Engineer: How does a nanobody grip a surface where greasy side chains lie right beside acidic ones? That is the problem at this site on PhoB, the phosphate regulon transcriptional regulatory protein from Roseobacteraceae.

The target sequence is MYRILHVEDDDDIREICRISFDFAGLTDVVQCHDAFSALEVCDDHEPDLLLLDQMMPGMNGMELLAELRKKPAYQDVPAVFFSALSQESERDEMMRSGAIDIISKPFDPMTLGEKIWKFFET

The starting nanobody is QVQLQESGGGLVQAGGSLRLSCAASGNISAFRLVGWYRQAPGKEREFVAAITRSGSTDYADSVKGRFTISRDNAKNTVYLQMNSLKPEDTAVYYCASLSRPYWGQGTQVTVSS

Backbone model:
Amino acid sequence: MYRILHVEDDDDIREICRISFDFAGLTDVVQCHDAFSALEVCDDHEPDLLLLDQMMPGMNGMELLAELRKKPAYQDVPAVFFSALSQESERDEMMRSGAIDIISKPFDPMTLGEKIWKFFET
Amino acid sequence: QVQLQESGGGLVQAGGSLRLSCAASGNISAFRLVGWYRQAPGKEREFVAAITRSGSTDYADSVKGRFTISRDNAKNTVYLQMNSLKPEDTAVYYCASLSRPYWGQGTQVTVSS
């Protein structure tokens, strides 16, 4: 069973994602509503994948990833950002921060689960 | 078993409104998430809007503020209210669910300039 830490501040998007994950058989998901909540739980959770919204109040996705990467258990956990970015320089910055991919918002909830499964198929 | 059927399309002038219906042959509450999609000629099918059983919604950026997805459990139907229509909204519109990714014939929306 693959484990996911999902951080998303929009309640509607977070619920839509939960339903999409559950339908796809991705049932070991911890969802947090902001980066601070994620930092509070991260020591009790050993995820196989980080799904981080980039635009969050307080601490954004790249900042959260940098904080998580300070922990030995999180140094090698793959990270994927969700972002509404349209500029190449913004995409490049997120990839250089250590993400393996970026999912554009808005995303298709009917295919989200298949997209996530592909990150586990190496 | 349970089928989803689109209706309500038609020809409308730019700036006009239409309401599409996605009717279920069974109980639409069985679908945790229902979505609207569209496909214009020569283009790939794209996501338009989704609604969960609890009423949470999301929209494509191109329709946000103009389209509203809603559900009426008594009528066993999910609606897409389309306001301020543009020629770029011309497409065949489809409804679908996670458990039934059935792409029927859809309903044609044509927006004239």
């Amino acid at each position: 069973m693959y484990r996911i830490l999902h951080v998303e501040d929009d309640d509607d998007i977070r619920e839509i994602c939960r339903i999409s994950f559950d339908f796809a058989g991705l049932t070991d998901v911890v969802q947090c509503h902001d980066a601070f909540s994620a930092l509070e739980v991260c020591d009790d959770h050993e995820p196989d994948l980080l799904l981080l919204d980039q635009m969050m109040p307080g601490m954004n996705g790249m900042e959260l990833l940098a904080e998580l990467r300070k922990k030995p258990a999180y140094q090698d956990v793959p990270a994927v950002f969700f972002s509404a970015l349209s500029q190449e320089s913004e995409r490049d910055e997120m990839m250089r921060s250590g993400a393996i991919d970026i999912i554009s918002k808005p995303f298709d909830p009917m295919t989200l689960g298949e997209k996530i499964w592909k990150f586990f198929e190496t | 078993q349970v089928q989803l059927q689109e209706s309500g399309g038609g020809l409308v002038q730019a700036g006009g409104s239409l309401r599409l219906s996605c009717a279920a042959s069974g109980n639409i509450s069985a679908f945790r998430l229902v979505g609207w999609y569209r496909q214009a000629p020569g283009k790939e099918r794209e996501f338009v809007a989704a609604i969960t059983r609890s009423g949470s919604t999301d929209y494509a950026d191109s329709v946000k503020g103009r389209f509203t997805i809603s559900r009426d459990n008594a009528k066993n139907t999910v609606y897409l209210q389309m306001n301020s229509l543009k020629p770029e909204d011309t497409a065949v519109y489809y409804c679908a669910s996670l458990s039934r990714p059935y792409w029927g014939q859809g309903t044609q929306v044509t927006v004239s300039s």

Analyst: The target offers a helical stretch, with I13, I16, I19 and F23 among the acids D12, E15 and D22, and a loop running from K105 to M110. Numbering is sequential along each chain, with no antibody scheme. Every structure and outcome here is computed, not measured.

Engineer: Take the binder substitutions L98I+S99N, in CDR3. L98 rests on the target's I19, F23 and M110, while S99 grazes F23. Are they likely to reinforce the interaction?

Analyst: Yes, it is predicted to be reinforced, and this variant becomes the incumbent, the design to beat. I98 keeps those contacts and adds the target's S20, while N99 still only grazes F23. Isoleucine's branching may fit better, but the pair shares the credit.

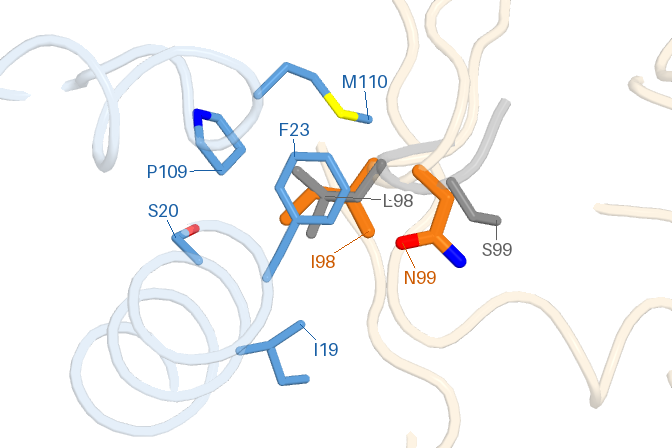
L98I+S99N near the target's I19, F23 and M110, with old side chains gray, new ones orange and target residues blue. Throughout, dashed lines are the polar contacts of just the one model drawn; only those that persist from model to model count as bonds in the text.

Engineer: In CDR2, S56 lies against the target's D12 and E15 and hydrogen bonds to both. Does S56A favour binding or disfavour it?

Analyst: It strongly favours predicted binding and is carried forward. A56 still touches both acids. The binder's T57 gains a backbone hydrogen bond to D12, while its D58 loses packing against the target's I13. Removing the hydroxyl may let the loop settle into a better position.

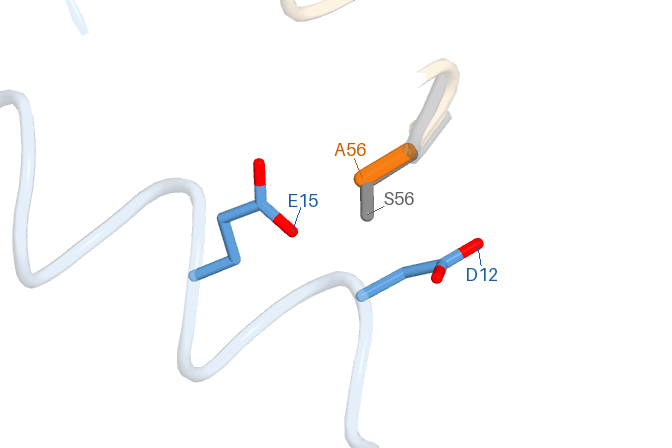
S56A beside the target's D12 and E15.

Engineer: L33, in CDR1, contacts the target's I16 and P109, and S54, in CDR2, hydrogen bonds to its E15. Will the target be bound less tightly after L33F+S54L?

Analyst: Yes, far less tightly by prediction, and no reliable binding pose emerges. The ring may crowd the interface, and leucine cannot supply serine's hydrogen bond, but either could be responsible.

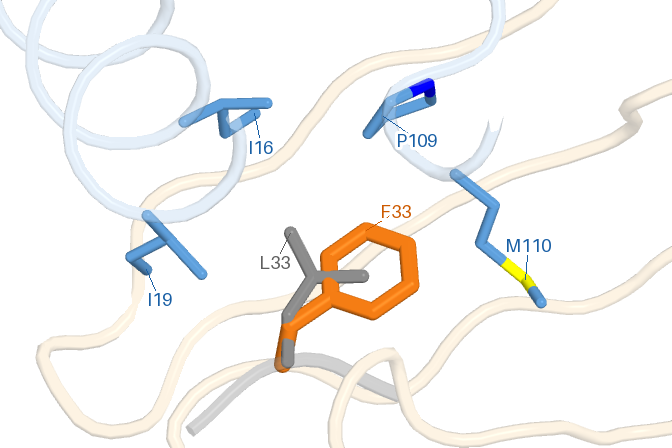
L33F with the target's I16, I19, P109 and M110.

Engineer: A56 sits against the target's D12 and E15, and S97, in CDR3, brushes its M110. Does A56P+S97Q impair binding?

Analyst: Yes, predicted binding is severely impaired, and the nanobody cannot be placed with confidence. Proline could distort CDR2, or glutamine could need more room than there is.

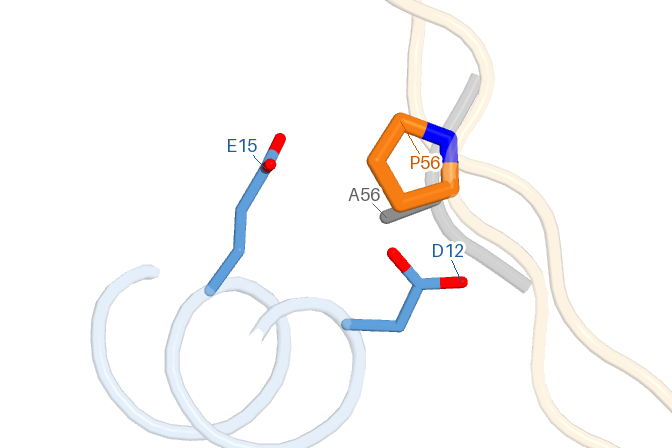
A56P, overlaid on the earlier design's pose, near the target's D12 and E15.

Engineer: S54 bonds to the target's E15, and I98 contacts its I19, S20, F23 and M110. Is S54E+I98R beneficial, detrimental or neutral?

Analyst: Detrimental, the predictions say. E54 puts a negative charge near E15, and R98 retains only F23. Repulsion between acids and a charge on a greasy patch are both plausible costs.

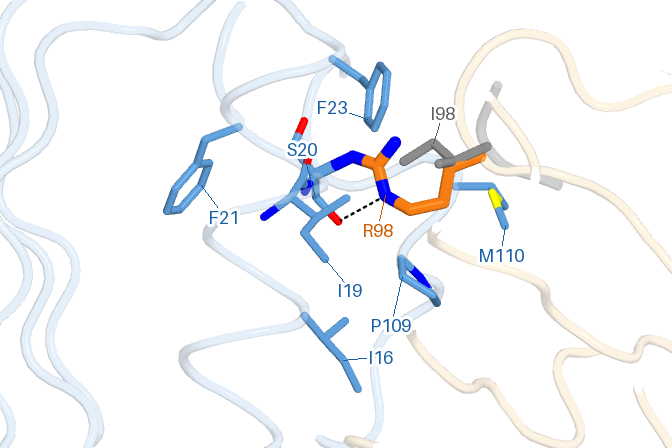
I98R among the target's I19, S20, F23 and M110.

Engineer: V34, in CDR1, has no consistent target contact, and D58, in CDR2, only skims the target's I13 and I16. Would V34M+D58L make a stronger or weaker binder?

Analyst: Stronger, as modelled, and it becomes the incumbent. L58 nestles against the target's I16, P106, F107 and P109, while M34 still makes no consistent contact. The binder's I98 trades S20 for P109, and its L33 and A96 lose P109 and M110 respectively. Replacing a charge with hydrocarbon in a nonpolar hollow is the likely gain, though M34 could contribute indirectly.

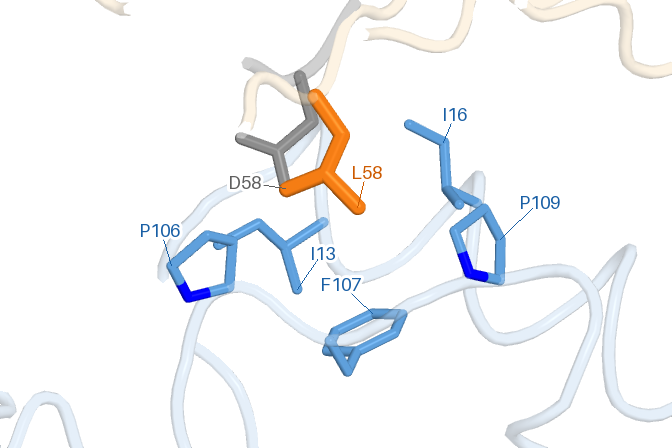
D58L with the target's I16, P106, F107 and P109.

Engineer: Next door, Y59 has only a glancing contact with the target's P106. Is Y59R likely to reinforce the interaction?

Analyst: No, predicted binding stays about the same, so the incumbent stands. R59 is just as marginal, which suggests this side chain does little at the interface.

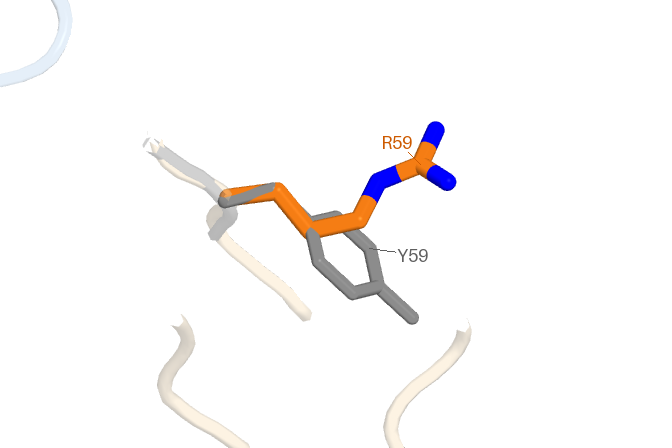
Y59R, with no target residue close enough to be drawn.

Engineer: I98 now rests on the target's P109 and M110. Does the reversion I98L favour binding or disfavour it?

Analyst: It disfavours predicted binding. L98 touches I19, F23 and M110, leaving P109 to the binder's L33. The two side chains are isomers, so shape probably matters: branching near the backbone seems to suit the P109 side of this patch.

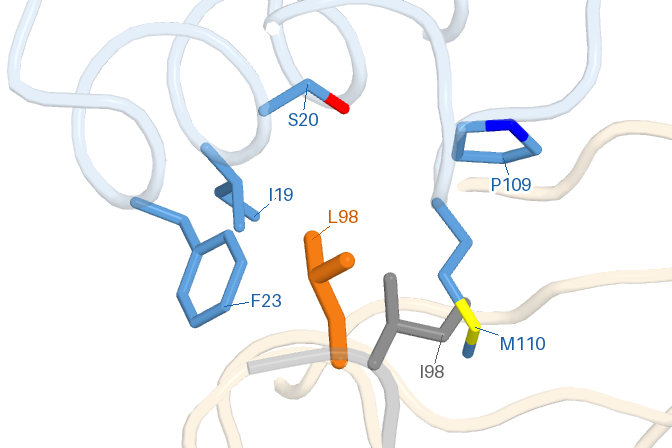
I98L among the target's I19, F23, P109 and M110.

Engineer: L58 contacts the target's I16, P106, F107 and P109, and N99 now lies against its F23. Will the target be bound less tightly after L58H+N99D?

Analyst: Yes, less tightly in the prediction. H58 keeps those contacts and adds a hydrogen bond to the F107 backbone, and D99 stays on F23. Burying a polar ring, or placing a charge against phenylalanine, may cost more than that bond returns.

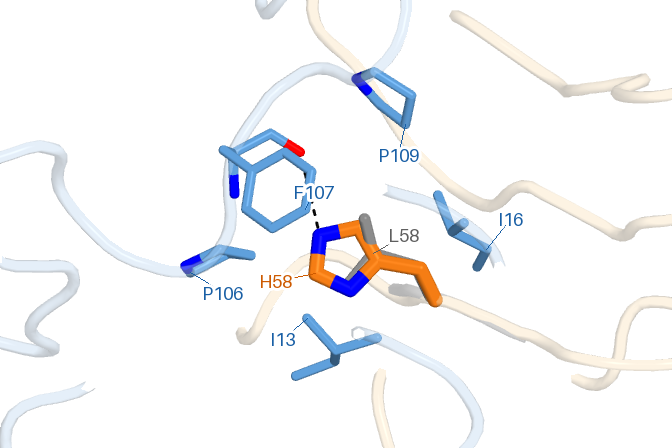
L58H with the target's I16, P106, F107 and P109.

Engineer: A50, in CDR2, grazes the target's P109, and I98 contacts P109 and M110. Does A50L+I98M impair binding?

Analyst: Yes, the predicted loss is large. L50 presses on P109, and M98 lies on F23 and M110. The binder's F47 loses P109, and its L58 loses I16 and F107. The larger residue at 50 may displace its neighbours, though methionine could share the blame.

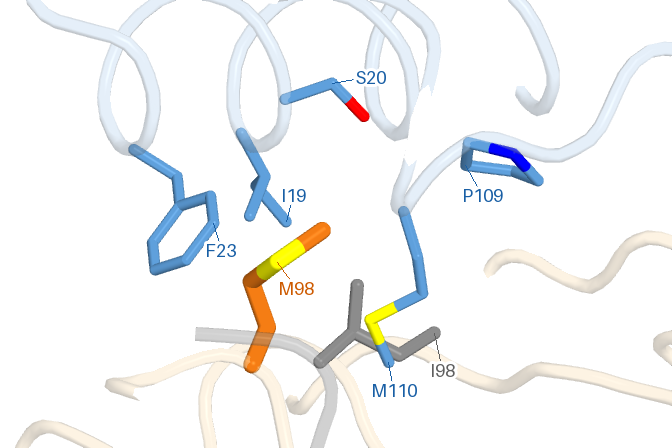
I98M near the target's F23, P109 and M110.

Engineer: Y59 skims the target's P106, and N99 touches its F23. Which label suits Y59F+N99F: beneficial, detrimental or neutral?

Analyst: Predicted to be highly detrimental. F59 remains marginal, while F99 spreads across the target's I19, S20, F23, P109 and M110. The binder's L33 trades I19 for P109, and its P101 loses M110. The ring at 99 may be disrupting existing packing, although it is not tested alone.

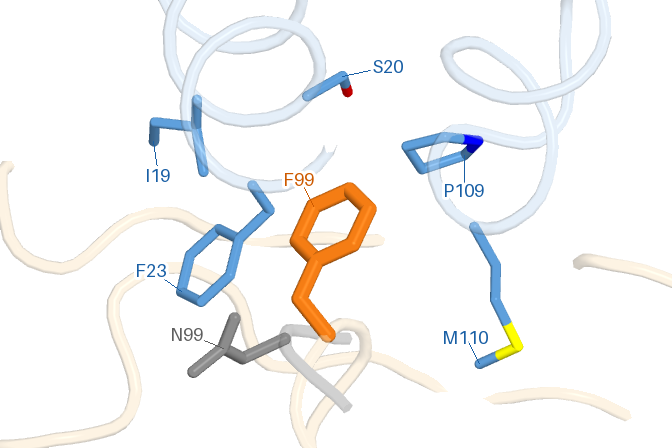
N99F among the target's I19, S20, F23, P109 and M110.

Engineer: Back to L58, against the target's I16, P106, F107 and P109. Would L58E give a stronger or weaker binder?

Analyst: Weaker, by prediction. E58 holds on to P106 alone. A carboxylate is costly to strip of water, and this nonpolar hollow presumably offers little in return.

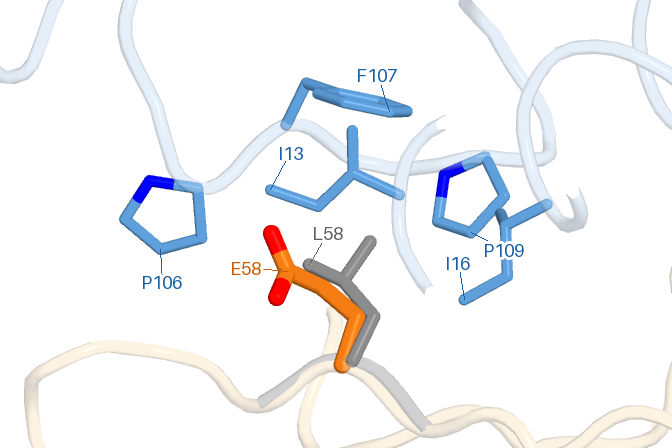
L58E beside the target's I16, P106, F107 and P109.

Engineer: L33 now lies on the target's I16 and I19, and Y59 brushes its P106. Is L33Y+Y59N likely to reinforce the interaction?

Analyst: No, it is predicted to be badly undermined. Y33 keeps both contacts and hydrogen bonds to the target's S20 and I16 backbone, while N59 stays peripheral. However, the binder's R32 loses its I19 contact and its salt bridge to the target's D22. Both variants with a ring at 33 fare poorly, suggesting crowding, though each carries a second substitution.

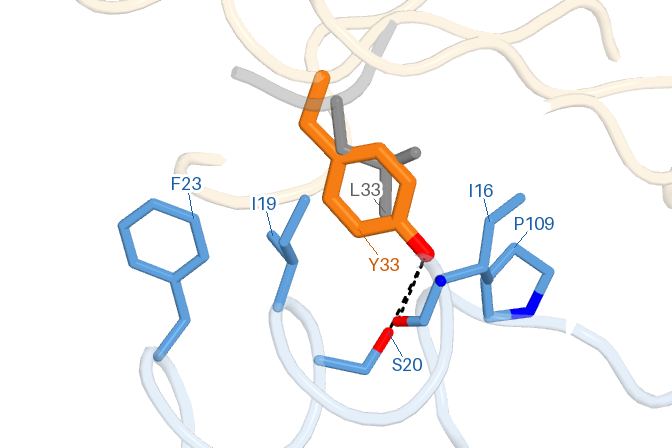
L33Y near the target's I16, I19 and S20.

Engineer: I98 contacts the target's P109 and M110, and P101, also in CDR3, touches M110. Does I98L+P101E favour binding or disfavour it?

Analyst: It heavily disfavours predicted binding, leaving no trustworthy pose. I98L alone costs less, so P101E probably adds to the damage, perhaps by loosening the loop and putting a charge beside methionine.

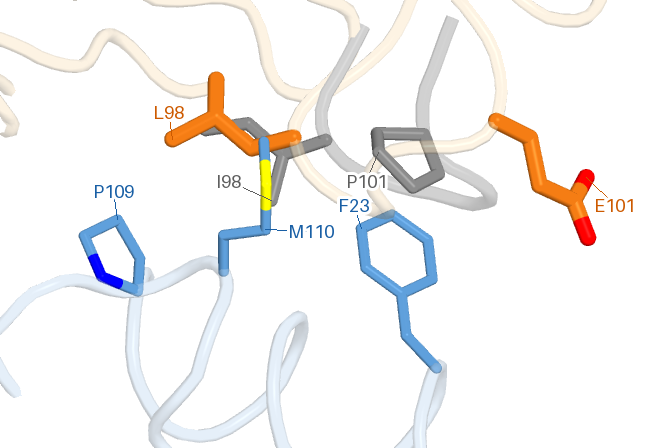
I98L+P101E, overlaid on the earlier design's pose, near the target's F23, P109 and M110.

Engineer: R32, in CDR1, lies on the target's I19 and F23 and forms the salt bridge with D22, while I98 covers P109 and M110. Will the target be bound less tightly after R32L+I98L?

Analyst: Yes, far less tightly, as computed. L32 keeps only I19, L98 sits on F23 and M110, and the binder's P101 loses M110. The drop exceeds that of I98L alone, which points to arginine's value: its chain covers the greasy surface while its tip pairs with the acid.

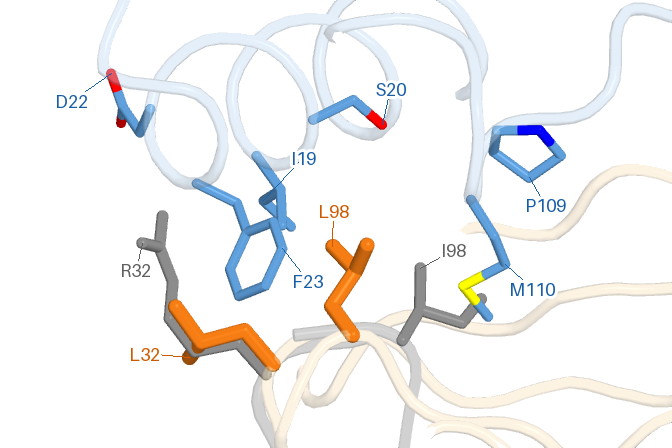
R32L+I98L with the target's I19, D22, F23 and M110.

Engineer: L58 occupies the hollow by the target's I16, P106, F107 and P109, and N99 meets its F23. Does L58I+N99Y impair binding?

Analyst: Yes, predicted binding is impaired. I58 adds the target's I13, and Y99 stays on F23. The binder's L33 picks up P109 and M110, but I98 loses P109, and P101 and W103 lose M110. That rearrangement may be the cost, and either substitution could cause it.

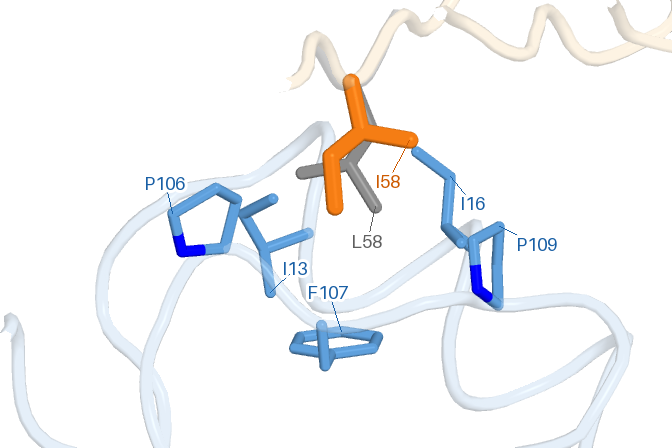
L58I with the target's I13, I16, P106, F107 and P109.

Engineer: And L58F by itself, replacing the leucine in that same hollow: beneficial, detrimental or neutral?

Analyst: Detrimental in the prediction. F58 keeps all of leucine's contacts and reaches the target's I13 too, so the contacts do not explain the loss. A rigid, flat ring may simply fit less well.

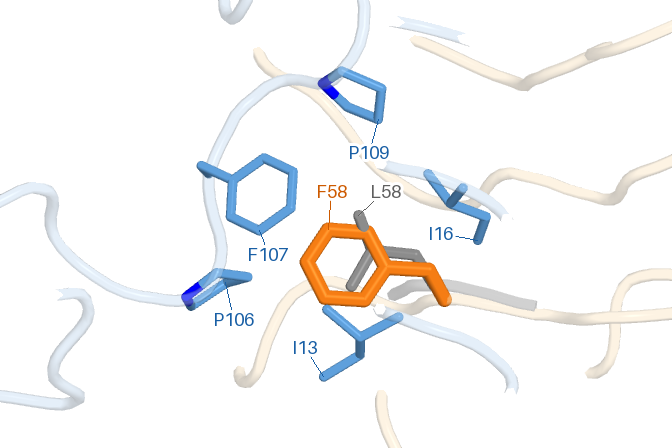
L58F with the target's I13, I16, P106, F107 and P109.

Engineer: T57 bonds through its backbone to the target's D12, and N99 touches its F23. Would T57R+N99G make a stronger or weaker binder?

Analyst: Neither, as predicted binding is comparable, and the incumbent stays. R57 preserves the bond, which needs no particular side chain, and G99 only grazes F23. Unless the two effects cancel, neither side chain matters much.

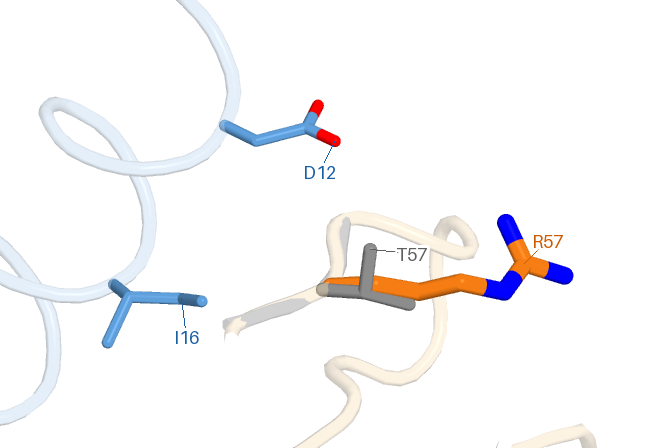
T57R near the target's D12 and I16.

Engineer: Which design comes out best overall?

Analyst: The one carrying V34M+S56A+D58L+L98I+S99N. It is predicted to bind far better than the start, with a confidently modelled interface.

Its sequence is QVQLQESGGGLVQAGGSLRLSCAASGNISAFRLMGWYRQAPGKEREFVAAITRSGATLYADSVKGRFTISRDNAKNTVYLQMNSLKPEDTAVYYCASINRPYWGQGTQVTVSS

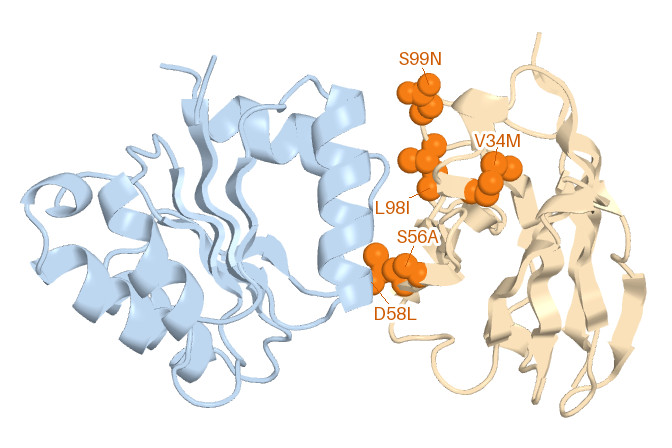
The final complex, with the target pale blue, the binder pale orange and side chains that differ from the start as orange spheres.

Engineer: So what does this target want from a binder?

Analyst: The predictions favour well-fitted aliphatic side chains on its greasy surfaces: L58 in the hollow formed by the target's I16, P106, F107 and P109, I98 on P109 and M110, and L33 on I16 and I19. The binder's F47, P101 and W103 add packing along the target loop, although F47 and W103 are never varied.

At the acids, the favoured design pairs binder R32 with target D22, T52 and S54 with E15, Y37 with D108, and the backbone of residue 57 with D12, next to a small alanine at 56.

The predictions argue against an acid or phenylalanine at 58 and leucine at 98. Less certainly, since they come in pairs, they argue against rings at 33 or 99, bulk at 50, proline at 56, an acid facing the target's E15, and losing R32 or P101. Extra contacts and hydrogen bonds do not reliably improve predicted binding here, especially when they come at the expense of existing ones.